Designing a nanobody against a ubiquitin-like protein

The target is a ubiquitin-like protein from Gelria sp. Kuro-4, or possibly one domain of it.

Target sequence: MDKRSVNVKFLGEFRDLAGTEQMMVVLESRHTLRDLIHQLCKCVPMLQTLLLKPREEGLAPFSMILNGKEVYSLGDLSQIVPDGSEVTFFFWGVGG

Starting nanobody, numbered sequentially along the chain rather than by an antibody scheme: EVQLVESGGGLVQAGGSLRLSCVASGITGSLDWAAWYRQPPGNERDWVATIFDDSPLYADSVKGRFTVSRDNAKNTLYLQMNSLEPEDTATYYCWDIDRGIWGQGTLVTVSS

Predicted complex (target, then binder):
């Protein structure tokens, strides 16, 4: 199982910059959330600032929901993404 | 114990160049997701640049003048700063985003 398809959804500013509410992303190796972020930076360069610019000290730059479960910490980026997963990107809890 | 130590700061004339280093010790991998921040005197800490594996990203104010890079063999993050301006005067910090660890900072002063 070398390739996996992930349905990525974008909310708020992610949606605005991506120009779409969702897209299919293919993961070819490692199959982690970290690998997904790498692939998004390649596929949609407009999202690089939202994905990579830290928002607050000690917090992830953004928030994710993997198959309905919120991902809270940077340690969770090593988490394996099952084939056919849904991952939603958004900003959580900020007054903007 | 993981530690980050910045170096390479100093006094430089406007238009000059400096290269900052951030050496990581005690890590069991590499600096794969890391950033440079700066804190101008009397101001808040501002983001300067991020490196995520091979993908650099820069704040607009430094784009084209600064280059972030890393040397995994030395567990070192670099910030090459060219065409320095007095507004670049700040204490520069590296931040290991994956591990949530900051360095202690190195002061850069750009004189006019």

Nothing here is measured in a lab: every structure and outcome is a computed prediction.

1. The first variant changes F to V at position 52 (CDR2) and D to W at position 98 (CDR3). F52 packs against target R34, I37, H38 and L52, while D98 forms a salt bridge with R34. Would this hurt the binder's grip? Result: Yes, predicted binding weakens, so the starting design remains the template, the best design so far. The variant cannot be placed confidently on the target. Valine may underfill the helical patch, and tryptophan cannot pair charges with arginine.

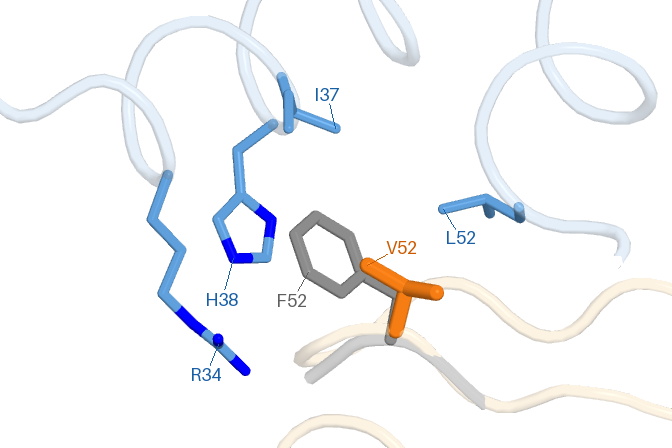
F to V at position 52, overlaid on the template pose by target R34, I37, H38 and L52, with the old side chain gray, the new one orange and target residues blue. Here and below, any dashes link polar atoms that lie close in one sampled model; only those that persist from model to model count as bonds in the text.

2. Two CDR2 residues change: T to I at position 50 and L to V at position 57. T50 touches target L52 and hydrogen-bonds to its backbone, and L57 lies against target Q48, T49 and L52. Is this a downgrade from the template? Result: Yes, a predicted downgrade, with no reliable binding pose. Isoleucine lacks the hydroxyl for that bond and valine has less reach than leucine, so either could be responsible.

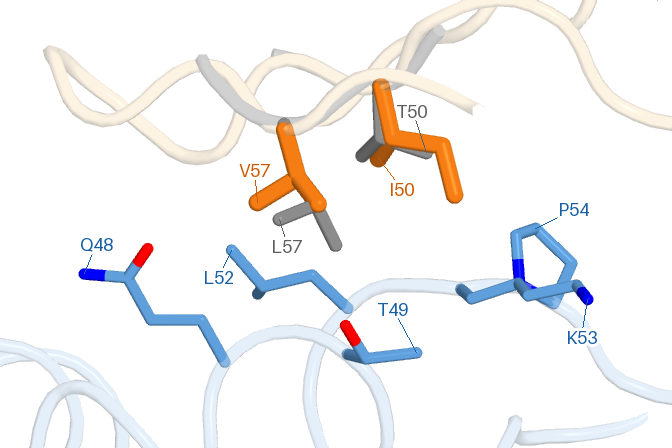
Substitutions at 50 and 57, overlaid on the template pose near target Q48, T49 and L52.

3. This variant has D to T at position 32 (CDR1) and D to E at position 98. D32 only grazes target R34, with which D98 makes its salt bridge. Is binding compromised? Result: No, it is predicted to strengthen, and the variant becomes the template. T32 still grazes R34 and E98 keeps the salt bridge, while binder Y37 loses a hydrogen bond to the backbone of target P54. The longer glutamate may meet the arginine more comfortably, but the contacts do not explain the gain.

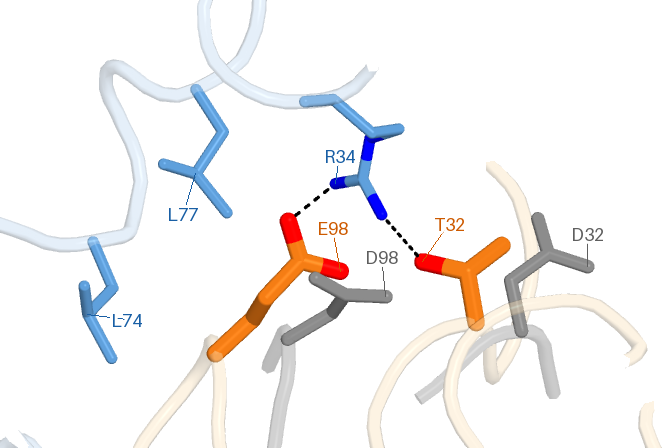
Substitutions at 32 and 98 beside target R34, L74 and L77.

4. The substitutions are F to Y at position 52 and W to R at position 95 (CDR3). In this template, F52 contacts target R34, I37, H38, L52 and L77, and W95 rests on target P54 and E57. Would the grip suffer? Result: Yes, predicted binding is much weaker, and no trustworthy pose emerges. Tyrosine may push a hydroxyl into a largely nonpolar site, while arginine gives up the broad ring system that suits proline.

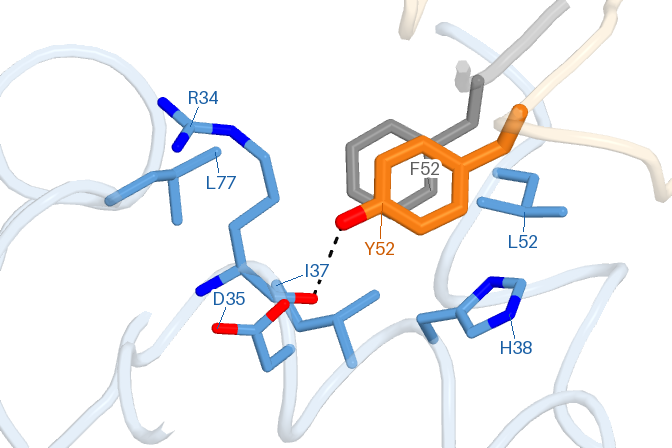
F to Y at position 52 among target R34, I37, H38 and L52.

5. Here CDR2 takes S to T at position 55 and L to A at position 57. S55 brushes target H38 and L52, and L57 packs against target Q48 and T49. Should this count as a step down? Result: Yes, a large one in the prediction, leaving the binder's placement uncertain. Alanine removes most of a packing side chain, a plausible cause, though the threonine may also contribute.

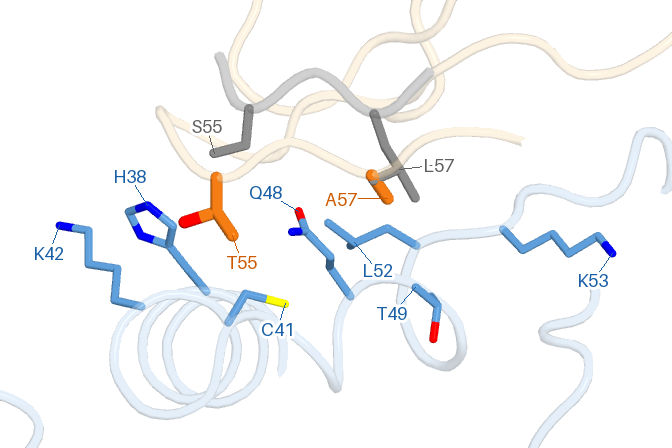
Substitutions at 55 and 57 near target H38, Q48, T49 and L52.

6. This variant pairs F to I at position 52 with E to R at position 98. F52 covers the patch around target I37 and L52, and E98 pairs with target R34. Does this compromise binding? Result: Yes, modelled binding falls sharply, with no dependable pose. The charge reversal probably turns attraction to R34 into repulsion. Isoleucine, which branches close to the backbone, may also fit the patch poorly.

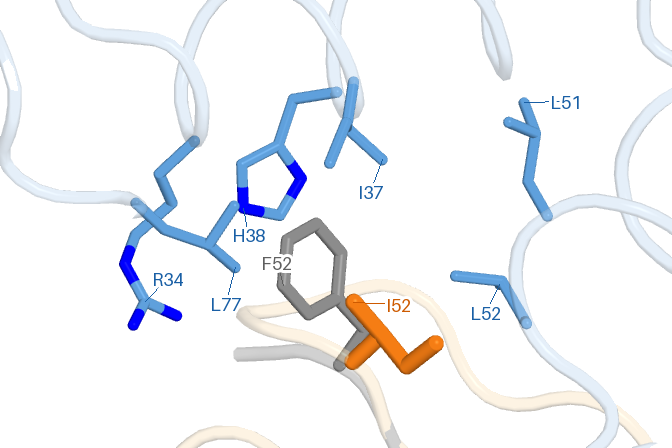
F to I at position 52, overlaid on the template pose near target R34, I37, H38 and L52.

7. The changes are T to D at position 32 and L to T at position 57. T32 has only marginal contact with target R34, while L57 leans on target Q48 and T49. Would this loosen the binder's hold? Result: Yes, it is expected to loosen greatly, and the pose is unresolved. The starting design accommodates D32, so suspicion falls more on threonine at 57, which is shorter and more polar than leucine.

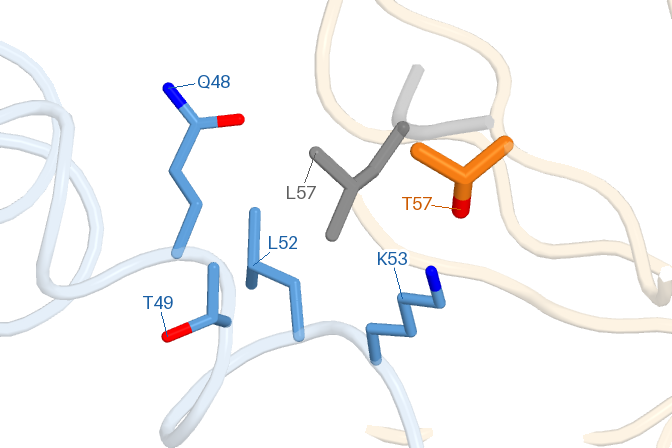
L to T at position 57 beside target Q48, T49, L52 and K53.

8. This variant has T to I at position 32 and E to I at position 98. Both old residues face target R34, T32 loosely and E98 through a salt bridge. Is it a downgrade? Result: Yes, it is predicted to bind less well than the template. I32 now packs against R34 and I98 against target L74, but the salt bridge is gone. The new nonpolar contacts apparently do not repay that loss.

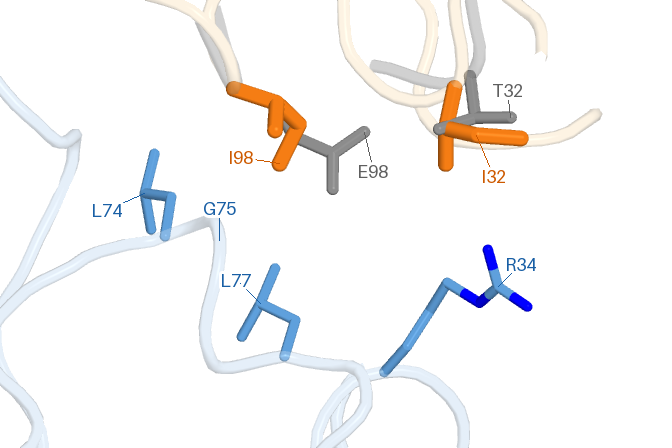
Isoleucines at 32 and 98 near target R34, L74 and L77.

9. Neighbors in CDR2 change: F to D at position 52 and D to T at position 53. F52 sits against target R34, I37, H38, L52 and L77. D53 forms a salt bridge with R34, and both touches and hydrogen-bonds to H38. Is binding impaired? Result: Yes, severely in the prediction, and no convincing pose is found. Moving the acid one position along probably forces a charge against nonpolar side chains while abandoning a favorable polar site.

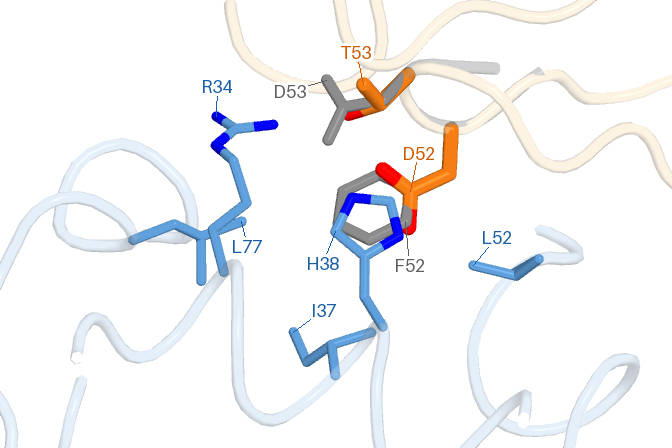
Substitutions at 52 and 53, overlaid on the template pose near target R34, I37 and H38.

10. The variant combines F to L at position 52 with I to E at position 97 (CDR3). F52 occupies the patch around target I37 and L52, and I97 packs against target P54. Would the grip weaken? Result: Yes, predicted binding drops, and the binder has no well-defined placement. Leucine preserves nonpolar character, whereas glutamate puts a charge beside proline, so position 97 is the likelier culprit.

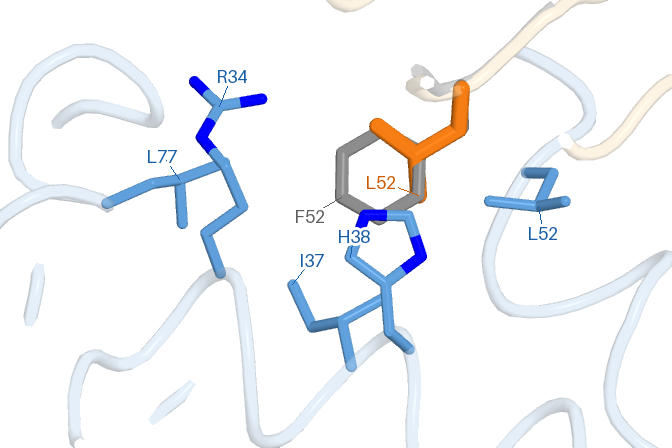
F to L at position 52, overlaid on the template pose by target R34, I37, H38 and L52.

11. The substitutions are T to W at position 50 and W to K at position 95. T50 touches target L52, and W95 contacts target P54 and E57. Is this a step down from the template? Result: Yes, a steep predicted decline, without a credible pose. Tryptophan may be too bulky at 50. Lysine, like arginine in variant 4, may be a poor replacement for the ring at 95, despite the acidic E57 nearby.

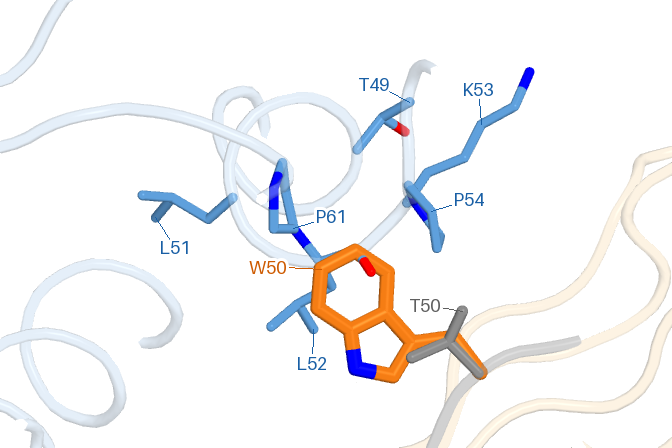
T to W at position 50, overlaid on the template pose near target L52, K53 and P54.

12. This variant has S to V at position 55 and L to I at position 57. S55 scarcely reaches target H38 and L52, while L57 contacts target Q48 and T49. Do these changes compromise binding? Result: No, they strengthen predicted binding, and both enter the template. V55 packs against target C41, Q48 and L52, and I57 against Q48, L52 and K53. Binder D54 gains a hydrogen bond to target H38 and a salt bridge with K42, while D53 loses its bridge to R34. Added nonpolar surface probably seats CDR2 more snugly, though neither substitution can be credited alone.

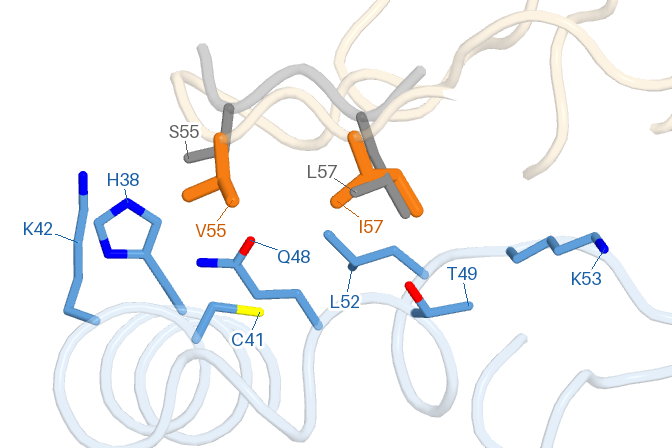
Substitutions at 55 and 57 among target C41, Q48, L52 and K53.

13. The changes are W to Y at position 33 (CDR1) and F to L at position 52. W33 hydrogen-bonds to the backbone of target L52 and touches L52, P61, L74 and L77. F52 contacts target R34, I37, H38 and L52. Would this hurt the grip? Result: No, the modelled grip improves, making this the template. Y33 hydrogen-bonds to the backbone of target L51 and packs against L52 and L77, while the new leucine keeps all of phenylalanine's partners. Binder T50 regains its bond to the target L52 backbone, and Y37 and E98 add packing on target P54 and R34 respectively, though V55 loses touch with target L52. The smaller pair may let neighbors settle closer. Leucine's fit here also supports suspecting E97 in variant 10.

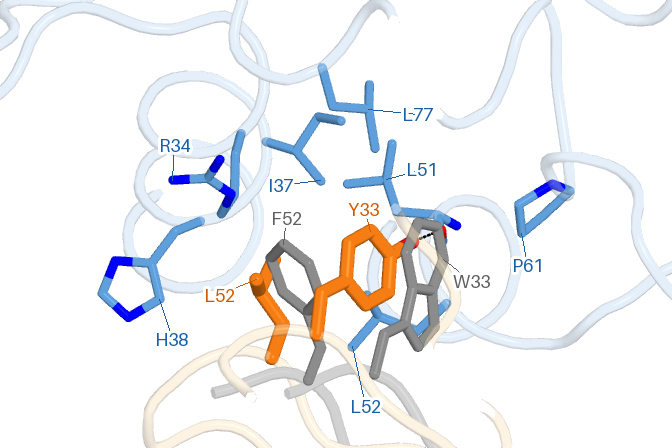
Substitutions at 33 and 52 near target I37, L51, L52 and L77.

14. This variant has T to Y at position 50 and E to D at position 98. T50 packs against target L52 and bonds to its backbone. E98 touches target R34 and L77 and forms a salt bridge with R34. Is it a downgrade? Result: Yes, a large predicted one, with the pose left in doubt. Aspartate makes that bridge in the starting design, so crowding by tyrosine seems the likelier cause, in line with the other larger residues tried at 50.

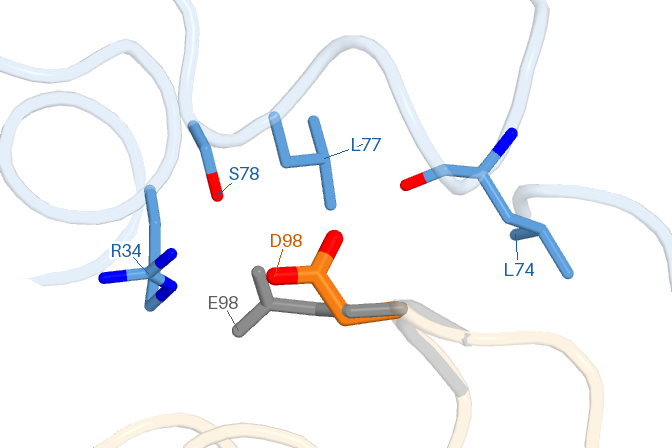
E to D at position 98, overlaid on the template pose near target R34 and L77.

15. The substitutions are L to R at position 52 and V to L at position 55. Binder L52 contacts target R34, I37, H38 and L52, and V55 contacts target C41 and Q48. Is binding compromised? Result: Yes, heavily according to the prediction, which settles on no firm pose. Arginine would bring positive charge into a nonpolar patch beside R34, and leucine may be too long at 55.

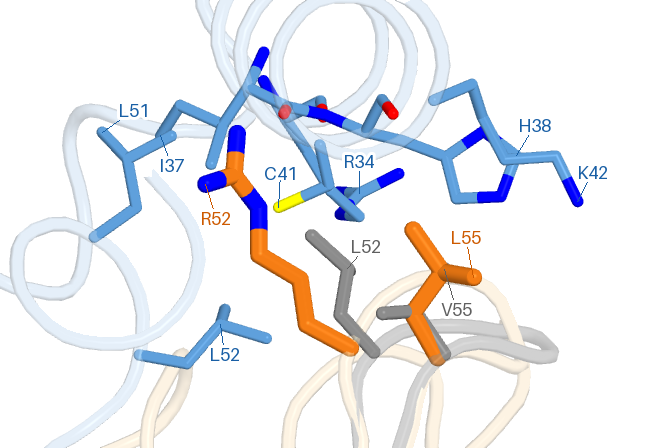
Substitutions at 52 and 55, overlaid on the template pose near target R34, I37, H38 and C41.

16. Two CDR1 residues change: T to G at position 28 and A to M at position 34. Neither has a consistent contact with the target. Would the grip suffer? Result: No, it is predicted to improve, and both substitutions are kept. Neither new residue makes steady contact either, and binder T32 stops packing against target R34. The contacts do not explain the gain, although a change in loop shape or internal packing is possible.

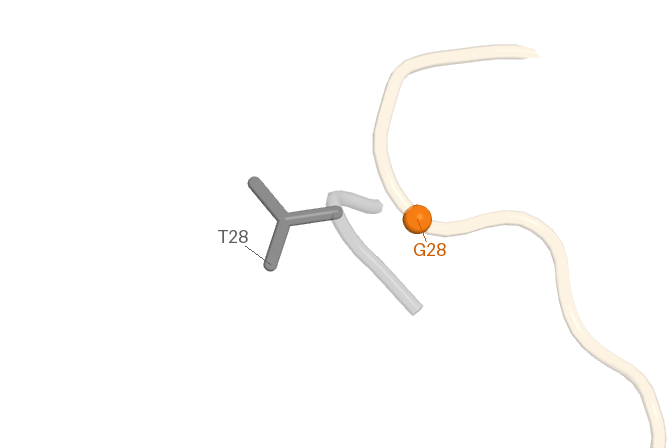
T to G at position 28, with no target residue close enough to show.

Variant 16 is the best design overall. It is predicted to bind far better than the starting design, with moderate confidence in the modelled interface.

Final sequence: EVQLVESGGGLVQAGGSLRLSCVASGIGGSLTYMAWYRQPPGNERDWVATILDDVPIYADSVKGRFTVSRDNAKNTLYLQMNSLEPEDTATYYCWDIERGIWGQGTLVTVSS

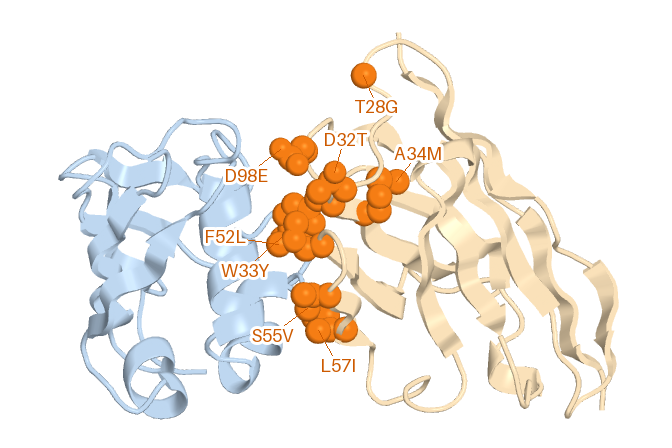
The final complex, with the target pale blue, the binder pale orange and side chains that differ from the start as orange spheres.

The predictions favor nonpolar packing around target L52, with acidic binder residues at the edges. Binder position 52 suits leucine or phenylalanine against target I37, H38 and L52. Valine at 55 and isoleucine at 57 extend the packing to target C41, Q48 and K53. Tyrosine at 33 covers target L52 and L77, a small threonine at 50 bonds to the target L52 backbone, and framework Y37 and W47 rest on target P54. In the final model, binder E98 pairs with target R34, D53 with R30, and D54 with K42 while also hydrogen-bonding to H38.

The predictions disfavor charged or polar residues at binder position 52, larger residues at 50, shorter ones at 57, charges at 95 or 97, and loss of the acid at 98. Because every variant changes two residues, these preferences are inferences from pairs rather than isolated effects.